Engineer: How does a nanobody grip a stretch of mostly hydrophobic strands interspersed with charged side chains and flanked by loops? That is the problem posed by this DUF4440 domain-containing protein from Burkholderiaceae.

The target sequence is MNDTDRTSDVRTMEERRRAAMLAADTHALREILDEGLVYVHSTGTRDDRESFLARLGRGAIRYDALSLDVIGIQMHERFALLHGKMDARIGTPDGTLTVSTRYEAVWMRSGEAWRVVAFQGLPPGIANAPDEGLGHAG

The starting nanobody is EVQLVESGGGLVQPGGSLTLSCAASGFNLEDAIRAWYRQAPGKKRELVAYIDSGDDADYMKSVKGRFTISRDNAKNSVYLQMNSLRAEDTAVYYCAAIDLRRIRIYWGQGTLVTVSS

Folding the sequences together gives this model.
Amino acid sequence: MNDTDRTSDVRTMEERRRAAMLAADTHALREILDEGLVYVHSTGTRDDRESFLARLGRGAIRYDALSLDVIGIQMHERFALLHGKMDARIGTPDGTLTVSTRYEAVWMRSGEAWRVVAFQGLPPGIANAPDEGLGHAG
Amino acid sequence: EVQLVESGGGLVQPGGSLTLSCAASGFNLEDAIRAWYRQAPGKKRELVAYIDSGDDADYMKSVKGRFTISRDNAKNSVYLQMNSLRAEDTAVYYCAAIDLRRIRIYWGQGTLVTVSS
Repeated sequence: MNDTDRTSDVRTMEERRRAAMLAADTHALREILDEGLVYVHSTGTRDDRESFLARLGRGAIRYDALSLDVIGIQMHERFALLHGKMDARIGTPDGTLTVSTRYEAVWMRSGEAWRVVAFQGLPPGIANAPDEGLGHAG
Repeated sequence: EVQLVESGGGLVQPGGSLTLSCAASGFNLEDAIRAWYRQAPGKKRELVAYIDSGDDADYMKSVKGRFTISRDNAKNSVYLQMNSLRAEDTAVYYCAAIDLRRIRIYWGQGTLVTVSS
């Protein structure tokens, strides 16, 4: 078993996370997100696993479109530090947000299962994002 | 600047015990996954034990029941108690911290443990 096989596992799990978020599949996400999850949105807002799932399950946040481009994965056995680019259209009670940002995550393997233990959406680059002229994704 | 400093390595006889310590500065270990890795000559670095941010711990198979990872948040430190040491435990031991907010891994410089008659 080499690092390439485990990197492929993490890429597969990241796609499962993307698909589950797009489908609002809170049952699948409970198996993908670690109980101790630290989730920091690009706006700076924080969720844990339960608060994220509750907002998604109630429809207070919906991913109307979600594209992830995994740029790199740094493997440290059971731990993988992943960075990528996220493009999303997100429905909220106040309207639709369009997000294009870099993100980073920590995946942890327990047995044969991989779970996300940390996620951070990074703010846009130094220059204003065109779609965010009214404010910043923090 | 983040620094991790290991101590407590040395020469010990088979069946002996040793406690490794790792003190952090520039970073709060309580919010991280804290881990011990080891690397024997000619071998890949391997994960020995970790304690996550929720204080759950796990171990590689060959050290379960013999090694205990622990932490002291007041001293910003993580420890590895190693009991019933065997020759195969000989390695350089590295402290590592995975910062869950910056999504970075930090490494110490390593401390040598030699188990030999």

Analyst: The structures here, and every rise or fall in binding, are computed and have no experimental confirmation. Numbering runs sequentially along each chain.

At the start, binder Ile33, Leu47, Tyr50 and Ile98 surround target Phe79, while Leu100 and Ile103 cover target Val106 and Ala118. Framework Tyr37 hydrogen-bonds to the backbone of target His76, and Asp58 pairs with target Arg78.

Engineer: What do Asn28Asp, Asp52Thr and Ile105Met do to the nanobody?

Analyst: They are predicted to boost binding, and this mutant becomes the baseline. In CDR2, Thr52 grazes target Met108, where aspartate had no steady partner. In CDR3, Met105 keeps isoleucine's contact with target His76 but loses target Leu81. Position 28 in CDR1 stays out of contact. These small differences do not clearly explain the gain.

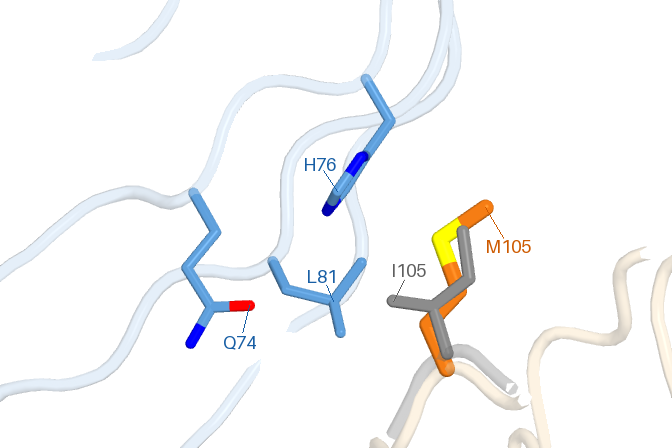
Ile105Met near target Gln74, His76 and Leu81, with the old side chain gray, the new one orange and target residues blue. These views use one predicted model apiece and draw its polar contacts as dashes; the description keeps to bonds found in a majority of the models.

Engineer: How about Tyr50Met, Thr52Tyr and Arg101Ser?

Analyst: Predicted affinity is much lower. In CDR2, Met50 retains target Phe79 and Met108 and adds Arg78, while Tyr52 hydrogen-bonds to target Asp34. In CDR3, Ser101 removes a positive charge near target Arg46. Those changes look helpful, so losing the broad aromatic face at 50 may be the cost, although it is not isolated.

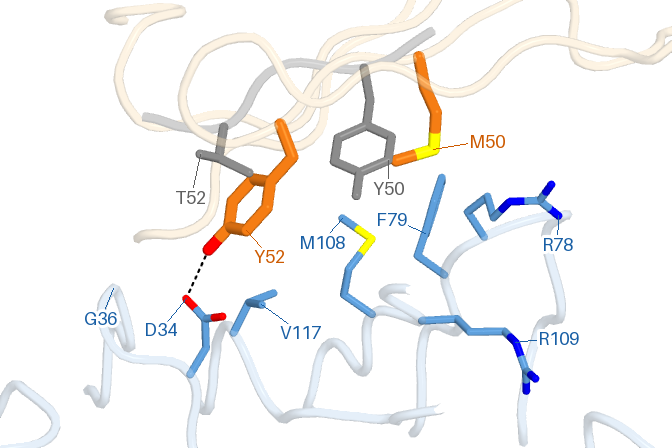
Tyr50Met and Thr52Tyr with target Asp34, Arg78, Phe79 and Met108.

Engineer: And Leu100Ile, Arg101Tyr, Ile103Lys and Met105Tyr, all in CDR3?

Analyst: This is expected to be a far weaker binder. It has no reliable placement, so its contacts are unknown. Ile103 lies against target Glu104, Val106 and Ala118, and lysine might put a charge on that largely nonpolar patch.

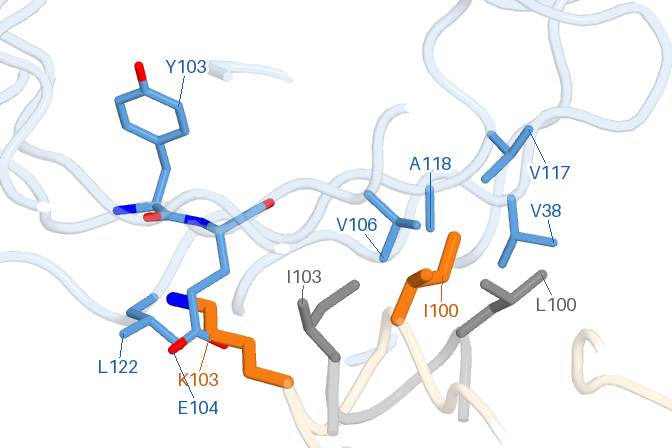
Ile103Lys and Leu100Ile, laid onto the baseline pose, near target Val38, Glu104, Val106 and Ala118.

Engineer: What happens with Thr52Trp and Arg101Asn?

Analyst: The pair is predicted to diminish binding. Where threonine only brushed target Met108, Trp52 spreads over target Asp34, Gly36, Met108 and Val117. Asn101 replaces the like-charge encounter with target Arg46 with a hydrogen bond. However, Leu100 loses target Val106, so the added contacts may come at the expense of central packing.

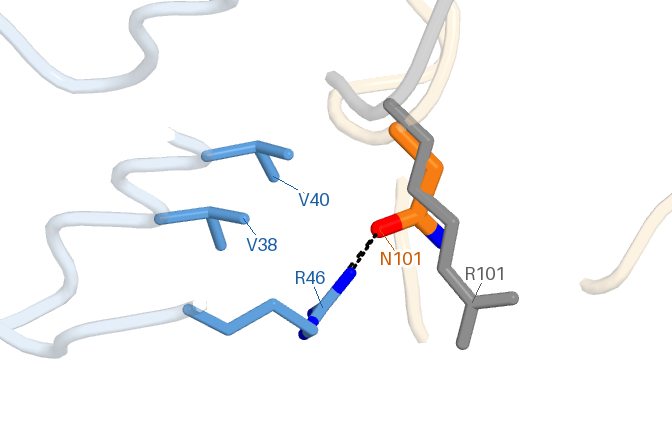
Arg101Asn beside target Val38, Val40 and Arg46.

Engineer: What about Gly54Leu and Asp56Lys in CDR2?

Analyst: They are predicted to be advantageous, and both join the baseline. Neither old residue had a steady target contact. Leu54 now rests against target Glu35 and Gly36, and Lys56 forms a salt bridge with that glutamate. The backbone of binder Tyr59 also gains a hydrogen bond to target Arg78. Covering the exposed glycine and complementing the nearby acid plausibly both help.

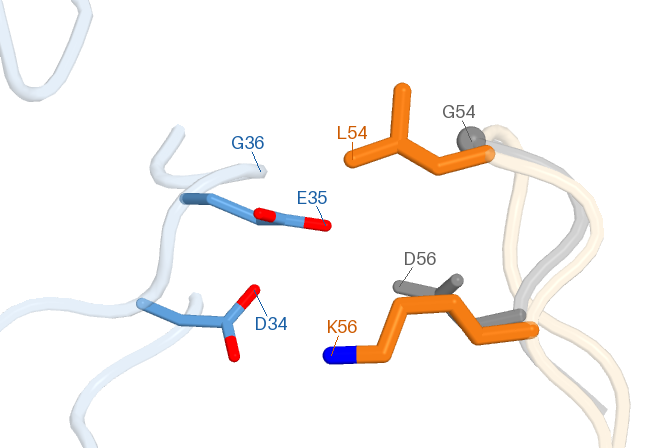
Gly54Leu and Asp56Lys beside target Asp34, Glu35 and Gly36.

Engineer: How do Asp58Glu, Ile98Tyr, Leu100Val and Met105His fare?

Analyst: They make a much poorer predicted binder, with no dependable bound arrangement. In the baseline, Asp58 pairs with target Arg78, and Ile98 in CDR3 fits against target Phe79 and Val106. A longer acid or a bulky ring could upset that fit, as could the other substitutions.

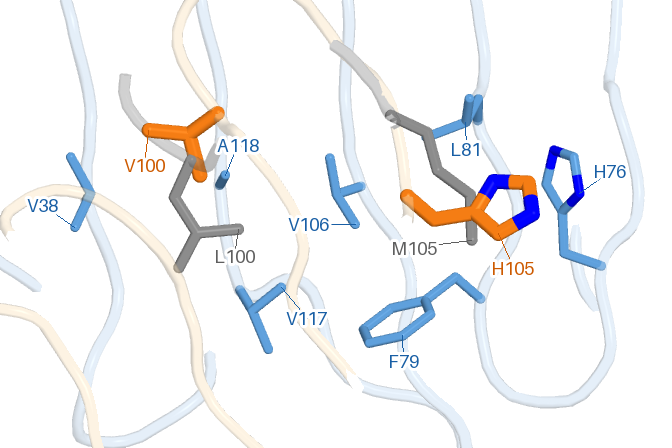
Leu100Val and Met105His with target Val38, His76, Leu81 and Ala118.

Engineer: And Leu54Pro with Leu100Asn?

Analyst: That combination is predicted to be very damaging. Pro54 gives up leucine's hold on target Glu35 and Gly36. Asn100 only skims target Val38 and Ala118, which leucine covered, and binder Ile103 also loses that alanine. An amide probably suits this patch poorly because the nonpolar side chains offer it no hydrogen bonds.

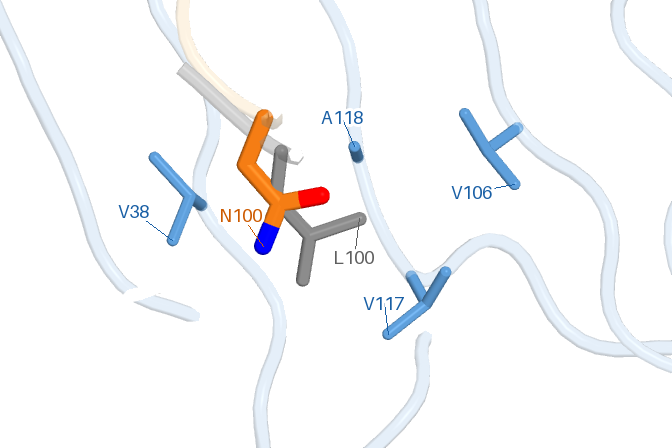
Leu100Asn among target Val38, Val106, Val117 and Ala118.

Engineer: What follows from Ile33Tyr, Arg101Trp and Met105Glu?

Analyst: Binding is predicted to diminish sharply, and the mutant cannot be placed with confidence. Ile33 in CDR1 normally meets target Phe79, Arg101 bonds through its backbone to target Gln120, and Met105 touches target His76. Crowding by the larger rings is one possible cause.

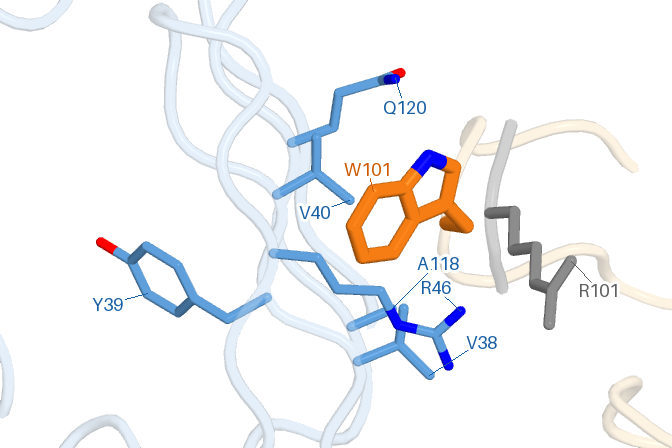
Arg101Trp, laid onto the baseline pose, near target Val38, Val40, Arg46 and Gln120.

Engineer: Suppose CDR3 carries Leu100Trp, Arg101Asp, Arg102Tyr and Met105Ser.

Analyst: A far weaker binder is expected, with its position unresolved. Aspartate could in principle attract target Arg46, but tryptophan may be too large for leucine's place by target Val38 and Ala118. The substitutions also replace Arg102, which lightly touches target Glu104 and Gln120, and shorten the side chain facing target His76.

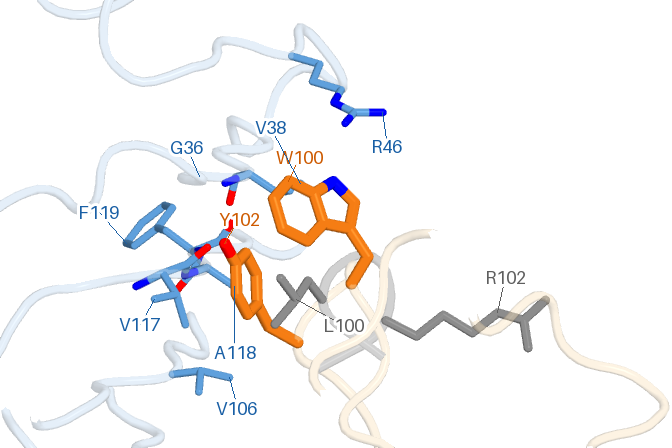
Leu100Trp and Arg102Tyr, laid onto the baseline pose, near target Val38, Arg46, Val106 and Ala118.

Engineer: What do Ile98Thr and Arg104Tyr do?

Analyst: Predicted affinity is far lower, and no trustworthy complex emerges. Threonine brings a hydroxyl to the position facing target Phe79 and Val106, while tyrosine cannot reproduce binder Arg104's salt bridge with target Glu104. Either could contribute.

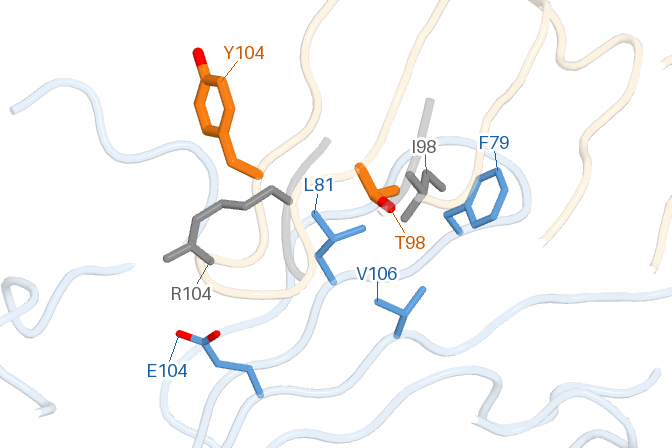
Ile98Thr and Arg104Tyr with target Phe79, Leu81, Glu104 and Val106.

Engineer: How about Leu54Val, Leu100Val and Arg101Ser?

Analyst: This mutant is a poorer predicted binder. Val54 keeps target Gly36 but loses Glu35, and Lys56 switches its salt bridge from target Glu35 to Asp34. Val100 retains leucine's partners, while Ser101 loses the backbone hydrogen bond to target Gln120. The shorter side chains may fill the interface less completely.

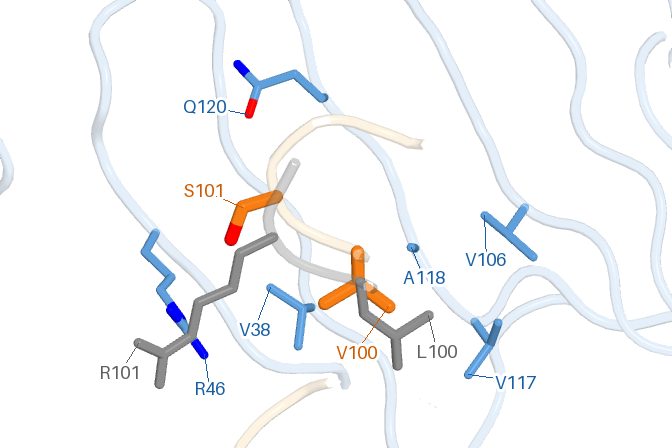
Leu100Val and Arg101Ser near target Val38, Arg46, Ala118 and Gln120.

Engineer: And Leu29Ile, Ile98Val, Arg101Leu and Arg104Lys?

Analyst: They are predicted to be tolerated, with binding about unchanged, so the baseline stays. Position 29 in CDR1 remains out of contact, and Val98 still meets target Phe79 and Val106. Leu101 removes the charge near target Arg46 and keeps the backbone bond. Lys104 loses the salt bridge to target Glu104, and Tyr59 its bond to target Arg78. Gains and losses may cancel.

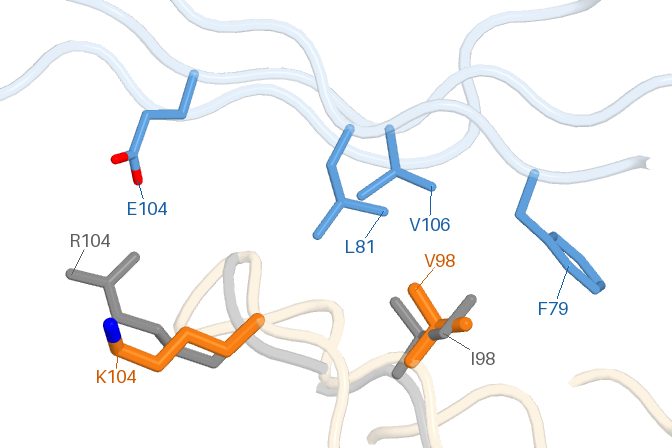
Ile98Val and Arg104Lys with target Phe79, Leu81, Glu104 and Val106.

Engineer: What of Ile33Thr, Lys56Ser, Leu100Trp and Arg102Asn?

Analyst: Together they are predicted to be severely damaging, leaving the docking too uncertain to assign contacts. Serine cannot keep the salt bridge to target Glu35, threonine offers target Phe79 less nonpolar surface, and tryptophan may again crowd leucine's space.

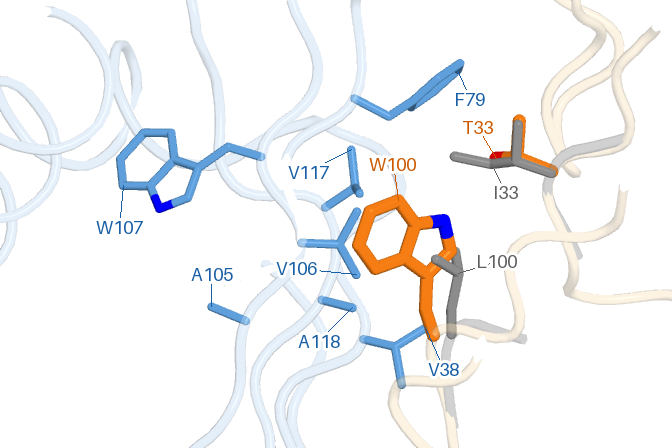
Leu100Trp and Ile33Thr, laid onto the baseline pose, near target Val38, Phe79, Val106 and Ala118.

Engineer: How do Lys56Asn, Ile103Val, Arg104Thr and Met105Ile compare?

Analyst: The mutant is expected to be a weaker binder. Asn56 trades the salt bridge with target Glu35 for a hydrogen bond, and Thr104 loses the bridge to target Glu104. Val103 exchanges target Ala118 for Ala105. Ile105 regains target Leu81, apparently without making up the difference.

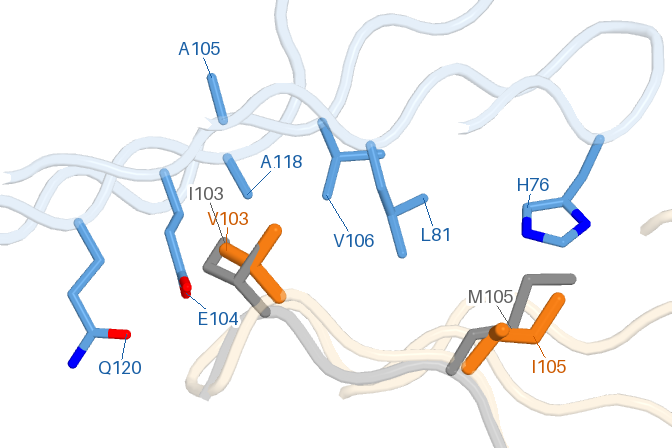
Ile103Val and Met105Ile with target His76, Leu81, Ala105, Val106 and Ala118.

Engineer: What about Tyr50Ile, Leu54Arg, Lys56Arg and Tyr59Arg in CDR2?

Analyst: They are predicted to diminish binding greatly. Ile50 keeps target Phe79 but loses Met108. Arg54 trades target Glu35 for Val38, and Arg56 pairs with target Asp34 instead of Glu35. Position 59 loses its backbone bond to target Arg78, and framework Leu47 its packing against target Glu77. Extra positive charge seems a poor substitute for the original fit.

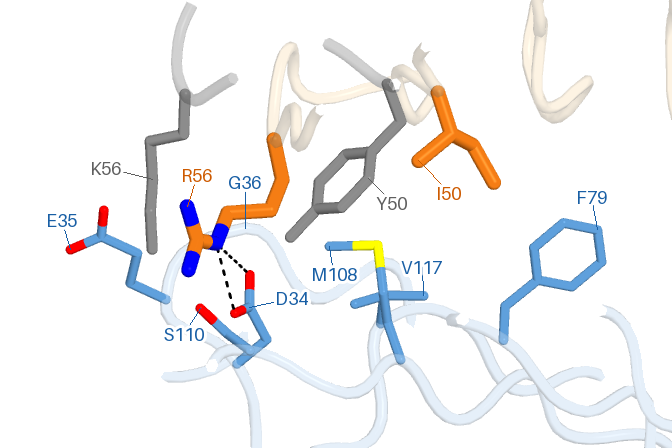
Tyr50Ile and Lys56Arg near target Asp34, Glu35, Phe79 and Met108.

Engineer: And Ile103Val with Arg104Thr alone?

Analyst: Predicted affinity is lower. Val103 again trades target Ala118 for Ala105, and Thr104 has no steady partner where arginine paired with target Glu104. The pair therefore carries a cost even without changes at 56 and 105. Since the Lys104 mutant lost the same bridge without a net penalty, shortening 103 may matter, although other substitutions cloud that comparison.

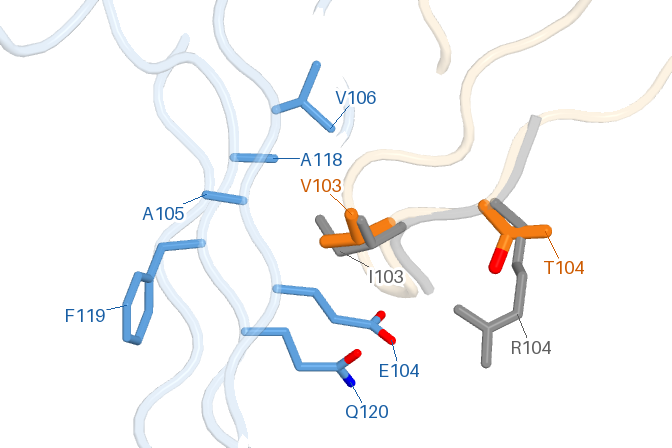
Ile103Val and Arg104Thr beside target Glu104, Ala105, Val106 and Ala118.

Engineer: What comes of Arg34Met, Ser53Thr, Asp55Asn and Arg101Leu?

Analyst: A stronger binder is expected, and all four are carried forward. Leu101 keeps the backbone bond to target Gln120 without arginine's charge near target Arg46. Thr53 in CDR2 now brushes target Gly36, while positions 34 in CDR1 and 55 in CDR2 remain out of contact. Binder Ile33 and Leu100 both gain target Val117. Reduced repulsion and fuller packing are plausible causes, but Leu101 also appeared in a neutral mutant and cannot take sole credit.

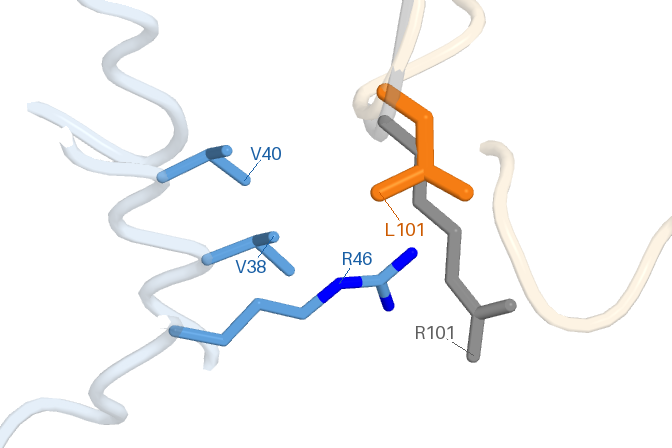
Arg101Leu beside target Val38, Val40 and Arg46.

Engineer: Which design comes out best overall?

Analyst: That last mutant, a far better predicted binder than the start. It carries Asn28Asp, Arg34Met, Asp52Thr, Ser53Thr, Gly54Leu, Asp55Asn, Asp56Lys, Arg101Leu and Ile105Met, and its interface is modelled with confidence.

Its sequence is EVQLVESGGGLVQPGGSLTLSCAASGFDLEDAIMAWYRQAPGKKRELVAYITTLNKADYMKSVKGRFTISRDNAKNSVYLQMNSLRAEDTAVYYCAAIDLLRIRMYWGQGTLVTVSS

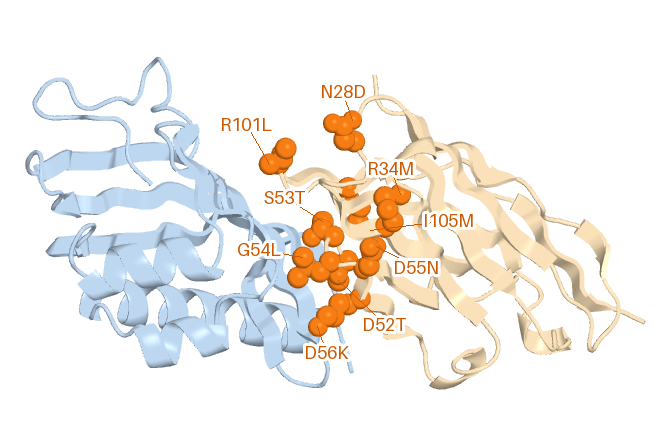
The final complex, with the target pale blue, the binder pale orange and side chains that differ from the start as orange spheres.

Engineer: So what does this target want from a binder?

Analyst: The predictions favor medium-sized aliphatic side chains at binder positions 33, 98, 100 and 103, covering target Phe79, Val106, Val117 and Ala118, with aromatic Tyr50 against target Phe79 and Met108. Binder Tyr37, Leu47, Asp58 and Met105 hold the target stretch from His76 to Phe79, with the acid matching Arg78.

Around that core, they favor leucine at 54 and lysine at 56 facing target Glu35 and Gly36, and are compatible with an uncharged leucine at 101 that preserves the backbone bond to target Gln120.

Because the substitutions came in groups, the cautions are inferences: avoid bulky rings or polar groups in the aliphatic core, replacing Tyr50, and shortening 103 and 104 together. The predictions favor new contacts at the rim when the central packing is preserved.